# Substitutions in a minibinder against ribosomal protein bS20

The target is small ribosomal subunit protein bS20 from Chloroflexota.

Target sequence: MSSAKSARVSERKRKKNAPLRTRAKSLITKSNRLIDENDIENAEITVSNAVIALDKAAQKGAIHKNNAARRKSRVVNKLNKVKAESQK

Starting minibinder: SDEDEESIEQLADMAAMEFVREAAKKYGLSKKESDELREKMYRIYRRQFKKAFKKLKKLKGNQ

Folding the sequences together gives this model.
């Protein structure tokens, strides 16, 4: 009966994945705040870290790859828009 | 808002993942079937959560 062993492994994986989702969310929240404040230098750093966190969360199965791709695209495009506006 | 959109994305993905995990156990779904179902459920949940957040925003805006 491999069911009980499989259930225990799945539970441990779920506990490891929650911090990955939380870190990705935190970095995106910080990125959006820095972009809103027009703090482009710090926003670039934080967006880069958010992308890394989203990719890691997707690689570990904590979030779906399409979810990661959508969220990466959203935050990167928001940063690029503000950068373009500030250069005018 | 961006914060609402991030909450919607995370809630929808988590709900889809949990639904598919339970469905796969119960119905013996393949990896392909599970992936397809997760994407379908994610899109449905995302739409529903968007509607719910819109209603909540309208409710609080009337206070």
């Amino acid at each position: 009966m491999s069911s009980a062993k499989s259930a225990r492994v799945s539970e441990r994986k779920r506990k490891k994945n929650a911090p990955l989702r939380t870190r990705a969310k935190s970095l995106i929240t910080k990125s959006n705040r820095l972009i809103d404040e027009n703090d482009i230098e710090n926003a670039e750093i934080t967006v880069s870290n958010a992308v890394i966190a989203l990719d890691k969360a997707a690689q570990k199965g904590a979030i779906h790859k399409n979810n990661a791709a959508r969220r990466k695209s959203r935050v990167v495009n928001k940063l690029n828009k503000v950068k373009a506006e500030s250069q005018k | 808002s961006d914060e609402d959109e991030e909450s919607i994305e995370q809630l929808a993905d988590m709900a889809a993942m949990e639904f598919v995990r339970e469905a796969a156990k119960k119905y013996g779904l393949s990896k392909k079937e599970s992936d397809e179902l997760r994407e379908k459920m994610y899109r449905i949940y995302r739409r529903q959560f968007k509607k719910a957040f819109k209603k909540l925003k309208k409710l609080k805006g009337n206070q």

Nothing here is measured: every structure and every effect on binding is a computed prediction.

## Gln10Ile

Gln10, in the binder's first helix, lies against target Lys25 and forms a hydrogen bond to target Arg71. The predicted outcome for Gln10Ile is a gain of affinity.

Isoleucine gives up the hydrogen bond and rests against both target residues. Lysine and arginine carry their charges on long hydrocarbon stems, which a branched nonpolar side chain may cover better than glutamine does. This candidate becomes the parent, the design on which further substitutions are made.

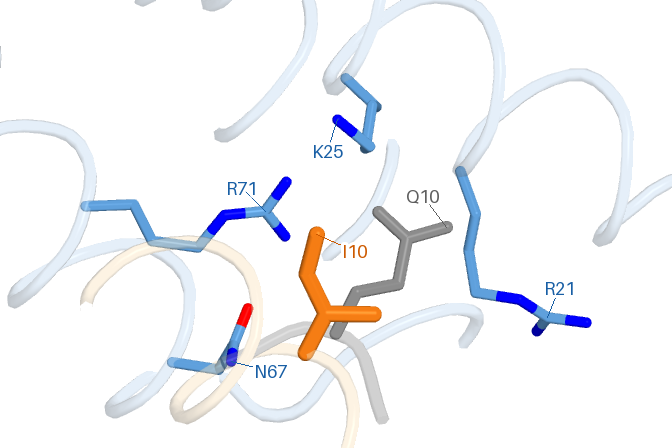
Gln10Ile, with the old side chain in gray, the new one in orange, and target Arg21, Lys25, Asn67 and Arg71 in blue. These views use one predicted model apiece and draw its polar contacts as dashes; the text goes by what most predictions agree on, which may be fewer bonds.

## Glu3Ser

Glu3, near the start of the binder's first helix, only grazes target Thr29 and Asn32. Carrying Glu3Ser, the binder is predicted to bind about as well as the parent.

Serine finds no lasting contact, and the glutamate probably has little to lose in this pose. A salt bridge appears between binder Glu9 and target Arg74 without evident benefit. The parent is kept.

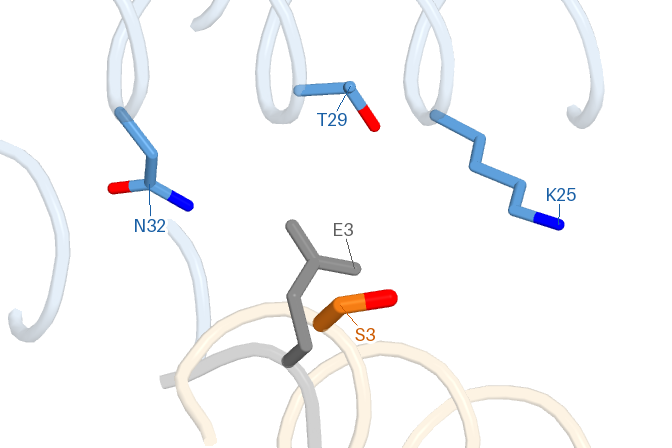
Glu3Ser beside target Lys25, Thr29 and Asn32.

## Glu3Asp + Glu6Gln + Ile10Met

Along the binder's first helix, Glu3 brushes target Thr29 and Asn32, Glu6 touches target Ile28 and pairs with target Arg71, and Ile10 covers target Lys25 and Arg71. The computed binding call for these substitutions is a loss.

The candidate cannot be placed reliably on the target and is dropped. Neutralizing Glu6 opposite an arginine is a plausible cause, though its effect cannot be separated from the others.

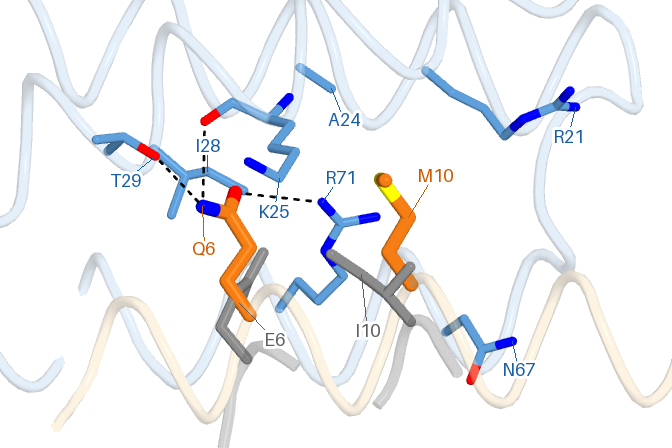
Glu6Gln and Ile10Met among target residues including Lys25, Ile28 and Arg71.

## Ile10Asp + Arg38Tyr + Tyr42Phe

Binder Ile10 rests on target Lys25 and Arg71. In the binder's second helix, Arg38 lies against target His64, and Tyr42 touches and hydrogen-bonds to target Arg70. The thing to know about this combination is that it greatly strengthens the predicted interaction.

The pose shifts. Asp10 forms salt bridges with target Arg21 and Arg71, plus a backbone hydrogen bond to the former. Tyr38 keeps the histidine contact and hydrogen-bonds to target Arg70, against which Phe42 still lies. Adding an acid and removing an arginine should suit so basic a surface, but no single change can be credited here. All three pass into the new parent.

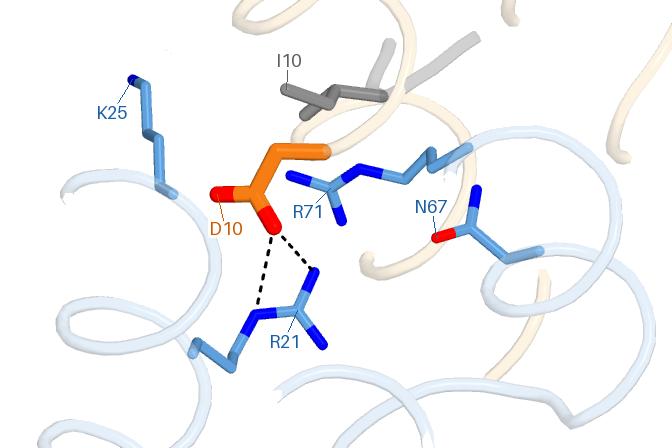
Ile10Asp with target Arg21, Lys25, Asn67 and Arg71.

## Ser7Asp + Asp10Thr + Phe42Gln

On the binder, Ser7 hydrogen-bonds to target Lys25, Asp10 pairs with target Arg21 and Arg71, and Phe42 leans on target Arg70. The predicted outcome is essentially no change in affinity.

Asp7 forms a salt bridge with target Lys25 and Gln42 a hydrogen bond to target Arg70, while Thr10 scarcely reaches the arginines. Binder Asp13 and Glu39 lose salt bridges, so gains and losses may cancel. The parent stays.

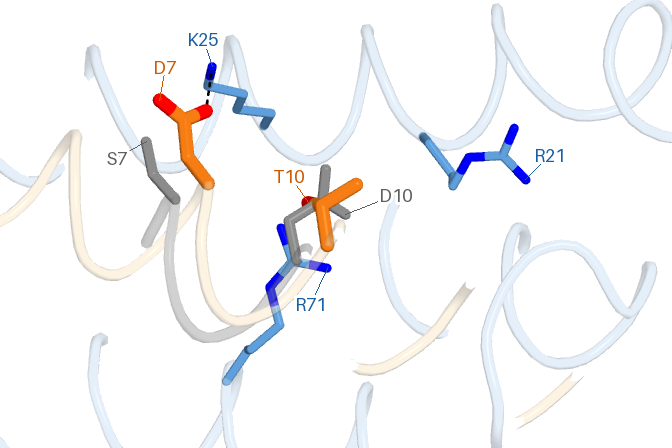
Asp10Thr and Ser7Asp near target Arg21, Lys25 and Arg71.

## Asp10Tyr + Met17Ser + Glu39Trp

Binder Asp10 bridges target Arg21 and Arg71, and binder Met17 lies on the target loop at Ala62, Ile63 and His64. Binder Glu39 hydrogen-bonds to target Asn66 and pairs with target Arg70. With these substitutions, the binder is impaired in predicted binding relative to the parent.

Tyr10 settles against target Arg21 and Lys25, and Trp39 against target His64 and Asn66, while Ser17 has no stable partner. The aromatic contacts apparently fail to repay the lost charge pairs and loop contact. None of the changes is kept.

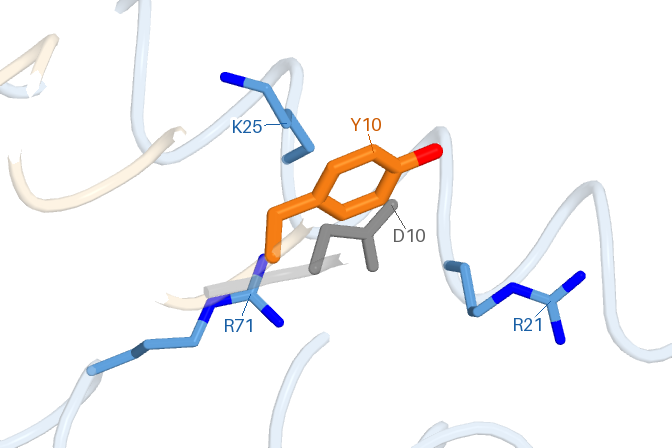
Asp10Tyr with target Arg21, Lys25 and Arg71.

## Glu9Arg + Lys25Asn + Tyr38Arg

Binder Glu9 hydrogen-bonds to target Asn67 and forms salt bridges with target Arg70 and Arg74. The binder's own Lys25 skims target Ser6, and its Tyr38 engages target His64 and Arg70. The modelled binding call is a large loss.

No dependable pose emerges. Arginines aimed at an arginine-rich surface probably replace attraction with repulsion, although the share of each substitution is unknown. The parent stands.

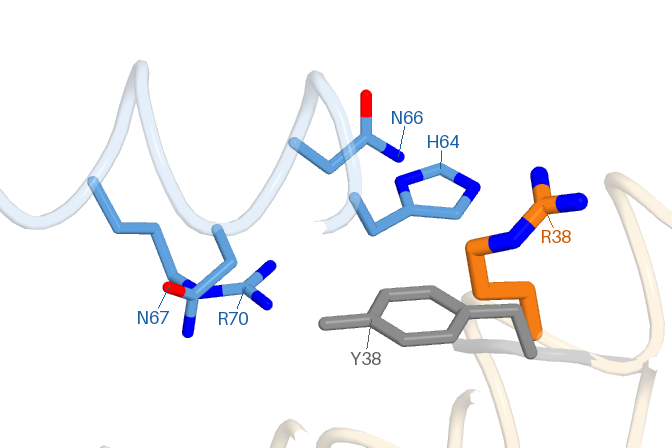
Tyr38Arg, laid onto the parent's pose, with target His64, Asn66, Asn67 and Arg70.

## Glu39Trp

Glu39, in the binder's second helix, touches and hydrogen-bonds to target Asn66 while pairing with target Arg70. Taken alone, Glu39Trp is predicted to weaken the interaction severely.

Tryptophan still touches the asparagine but makes neither polar interaction, which suggests that bulk cannot stand in for the carboxylate. The contacts do not explain why the loss is milder alongside Asp10Tyr + Met17Ser. Glu39 is retained.

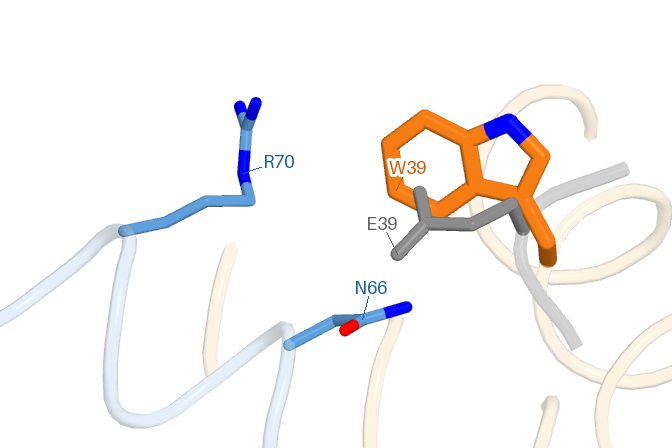
Glu39Trp beside target Asn66 and Arg70.

## Tyr38Phe

Binder Tyr38 sets its ring against target His64 and hydrogen-bonds to target Arg70; phenylalanine lacks only the hydroxyl. The predicted outcome is a large loss of affinity.

The histidine contact survives, but the hydrogen bond goes, as do the salt bridges from binder Glu5 to target Arg74 and from binder Glu9 to target Arg70. In this parent, the hydroxyl may help organize a wider polar network. Tyrosine stays.

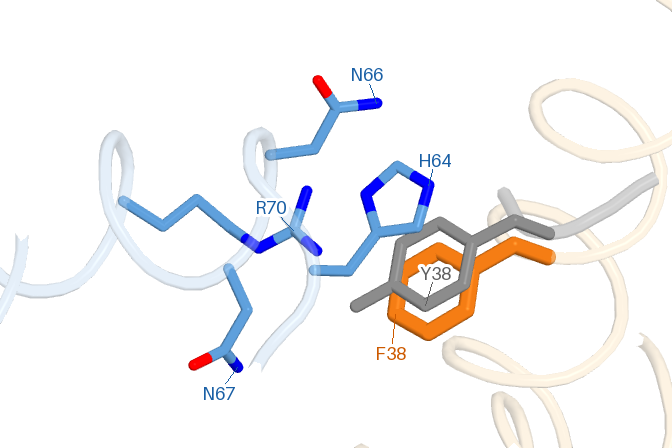
Tyr38Phe with target His64, Asn66, Asn67 and Arg70.

## Phe19Tyr

Phe19, in the binder's first helix, has no persistent contact with the target. Carrying Phe19Tyr, the binder improves on the parent in predicted binding.

Tyr19 has no such contact either, so the interface does not explain the gain. An effect on the binder's own fold is possible. The substitution is carried forward.

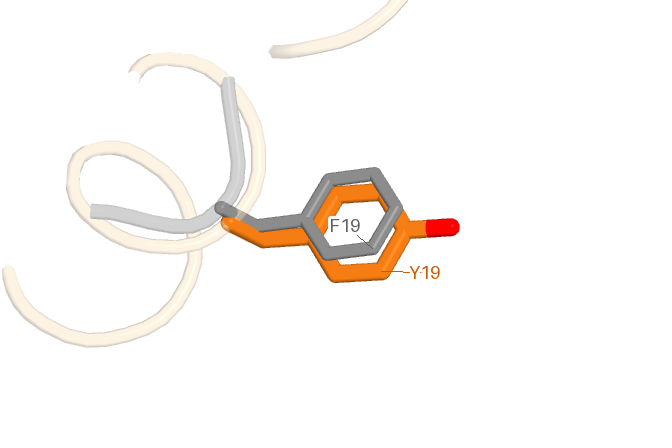
Phe19Tyr, with no target residue near enough to be drawn.

## Asp2Ala + Met17Val + Asp35Ile

Binder Asp2 touches target Asn32 and pairs with target Lys78, close to the like charge of target Asp36. Binder Met17 covers the target loop, and binder Asp35 hydrogen-bonds to target His64 and pairs with target Lys65. The computed call against the target is a large loss.

All three replacements make only glancing contact, and binder Asp10 and Asp13 lose their salt bridges to target Arg21. Removing anchors across the interface probably loosens the whole arrangement. The candidate is set aside.

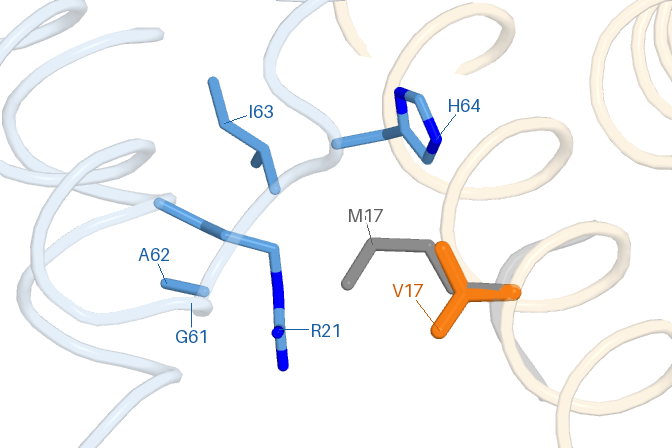
Met17Val with target Arg21 and the target loop from Gly61 to His64.

## Asp13Phe + Met17His + Tyr38Gln

Binder Asp13 nestles against target Ile63 and Asn67, pairs with target Arg21 and hydrogen-bonds to the backbone of target His64. Binder Met17 and Tyr38 also touch that histidine. These substitutions are expected to weaken the interaction greatly.

The candidate's placement is uncertain. Phenylalanine cannot reproduce the aspartate's bond to the backbone, and altering all three residues probably undoes the fit around the loop. The parent is unchanged.

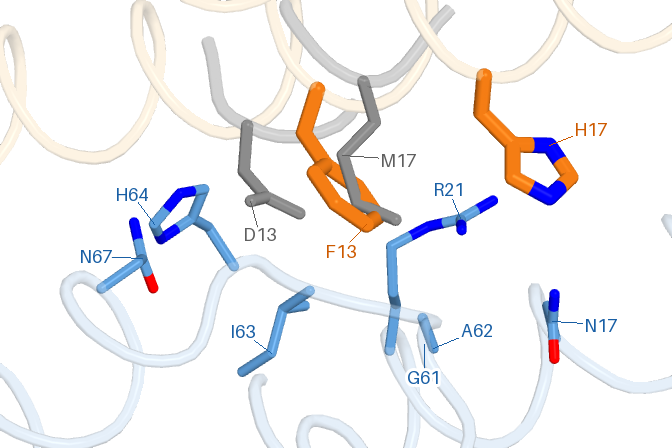
Asp13Phe and Met17His near target residues including Arg21, Ile63, His64 and Asn67.

## Glu6Asp + Tyr38Ile + Phe42Ile

Binder Glu6 touches target Ile28 and pairs with target Arg71 and Arg74. Binder Tyr38 and Phe42 both meet target Arg70, and the tyrosine also rests on target His64. The predicted outcome is a steep fall in affinity.

No binding geometry can be trusted here. Aspartate keeps the charge but shortens its reach, and isoleucine at position 38 lacks the hydroxyl whose removal is already costly in Tyr38Phe. Either may contribute, and the parent is kept.

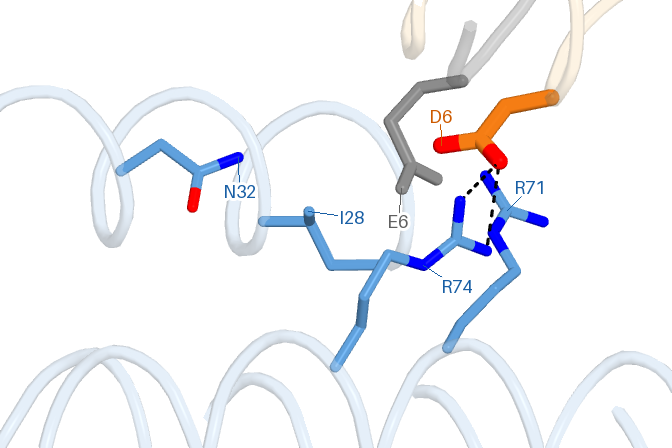
Glu6Asp with target Ile28, Asn32, Arg71 and Arg74.

## Asp13Asn + Glu39Arg + Phe42Lys

Binder Asp13 holds the target loop and target Arg21, binder Glu39 engages target Asn66 and Arg70, and binder Phe42 lies on the latter. So substituted, the binder is severely impaired in modelled binding.

It adopts no reliable pose. Two acids disappear and two bases arrive opposite a positive surface, making charge mismatch the likely reason. Nothing is carried forward.

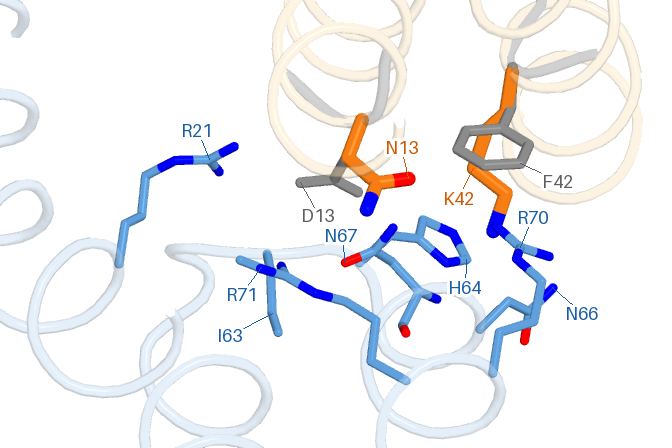
Asp13Asn and Phe42Lys, laid onto the parent's pose, with target residues including Arg21, His64, Asn67 and Arg70.

## Asp10Ile

Binder Asp10 pairs with target Arg21 and Arg71 and makes a backbone hydrogen bond to the former. The predicted binding call for a return to isoleucine is no appreciable change.

Ile10 again lies on target Lys25 and Arg71. Binder Glu3 gains polar contacts with target Lys25 and Thr29, while binder Asp13 loses its bridge to target Arg21. Charge pairing and nonpolar contact seem comparable at position 10, which hints that the earlier large gain owes more to the second helix. The parent keeps Asp10.

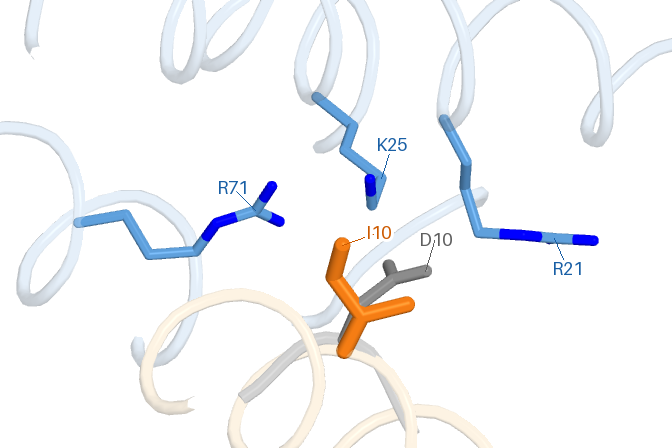
Asp10Ile beside target Arg21, Lys25 and Arg71.

## Asp10Glu + Asp13Tyr + Met17Lys

Binder Asp10, Asp13 and Met17 occupy successive helical turns, facing a stretch from target Arg71 and Arg21 to the target loop around His64. The point to note is that this combination sharply weakens the predicted interaction.

No well-defined complex results. Tyrosine may be too bulky for the aspartate's place by the loop, and lysine adds positive charge near a basic surface, but neither is tested alone. The parent remains.

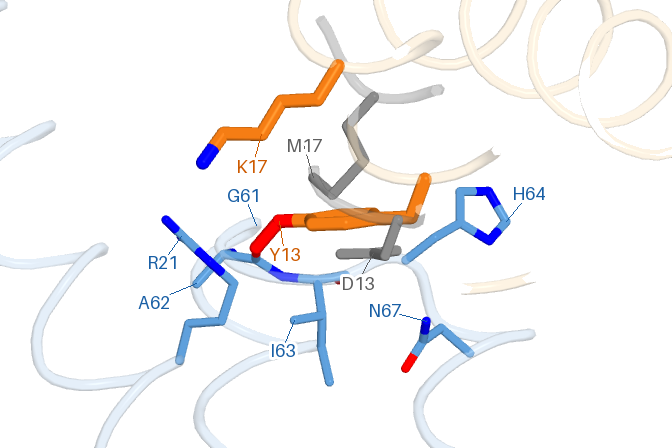
Asp13Tyr and Met17Lys with target Arg21, Gly61 to His64, and Asn67.

## Ser1Asp + Asp10Ile + Phe42Ala

Ser1, at the binder's amino terminus, has no settled target contact. Binder Asp10 pairs with target Arg21 and Arg71, and binder Phe42 rests on target Arg70. The predicted outcome is a gain of affinity.

Ile10 lies against target Lys25, while neither Asp1 nor Ala42 holds a contact. Binder Glu3 gains a salt bridge to target Lys25 and binder Arg46 now touches target Arg70, though the bridges from binder Glu6 to target Arg74 and from binder Asp13 to target Arg21 lapse.

Since Asp10Ile alone is neutral, the gain presumably involves the other substitutions. Asp1 may add long-range attraction and Ala42 may make room for Arg46, but the contacts do not settle the matter. This candidate becomes the parent.

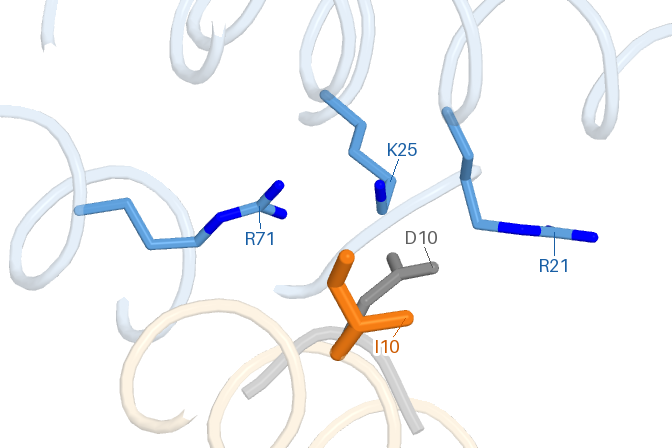
Asp10Ile with target Arg21, Lys25 and Arg71.

## Glu3Asp + Met14Asp + Tyr38Ser

On the binder, Glu3 now pairs with target Lys25, Met14 grazes target Arg21, and Tyr38 lies against target His64. Carrying these substitutions, the binder falls far below the parent in predicted binding.

Its position on the target is unresolved. Loss of the tyrosine is a reasonable suspect, although both new aspartates could also destabilize the first helix. Extra negative charge is evidently no guarantee, and the candidate is discarded.

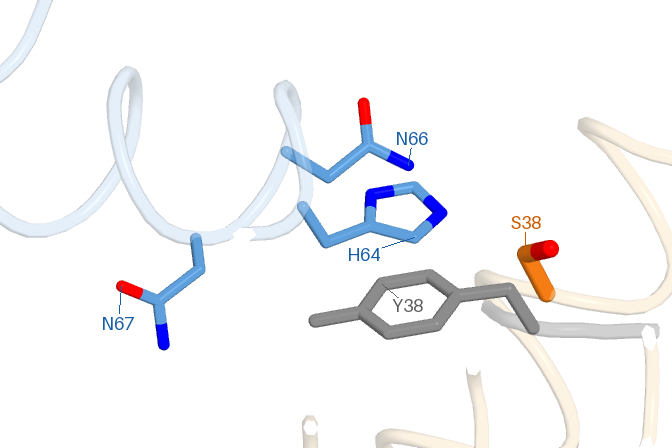
Tyr38Ser beside target His64, Asn66 and Asn67.

## The resulting design

The best design overall carries Ser1Asp + Gln10Ile + Phe19Tyr + Arg38Tyr + Tyr42Ala relative to the start. It is predicted to bind far better than the starting minibinder, and its interface is modelled with confidence.

Final sequence: DDEDEESIEILADMAAMEYVREAAKKYGLSKKESDELYEKMARIYRRQFKKAFKKLKKLKGNQ

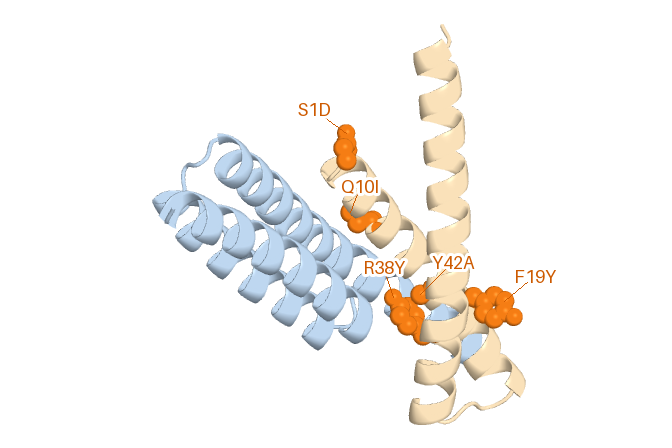
The whole final complex, with the target in pale blue, the binder in pale orange, and side chains that differ from the start as orange spheres.

## What bS20 wants from a binder

The predictions favor acidic side chains placed opposite the target's lysines and arginines. In the binder's first helix, Asp2 pairs with target Lys78, Glu3 with target Lys25, Glu5 with target Arg74, Glu6 with target Arg71, and Glu9 with target Arg70 and Arg74.

They also favor a close fit around the target loop at His64. Binder Asp13 bonds to its backbone, binder Met17 covers it with a long nonpolar chain, and binder Tyr38 lies on the histidine. Beside them, binder Asp35 and Glu39 engage target Lys65 and Asn66, respectively. Single substitutions support tyrosine at 38 and glutamate at 39 most directly, although neither retains its bond to target Arg70 in the final complex, so those bonds may be only part of their value. The case for positions 13, 17 and 35 rests on combined changes.

Binder position 10 accepts isoleucine or aspartate, position 42 need not be aromatic, and position 19 favors tyrosine over phenylalanine without steady target contact. The predictions argue against adding positive charge to the binding face, exchanging the acids at 13 and 39 for bulky rings, shortening Met17, or replacing Tyr38, even with phenylalanine.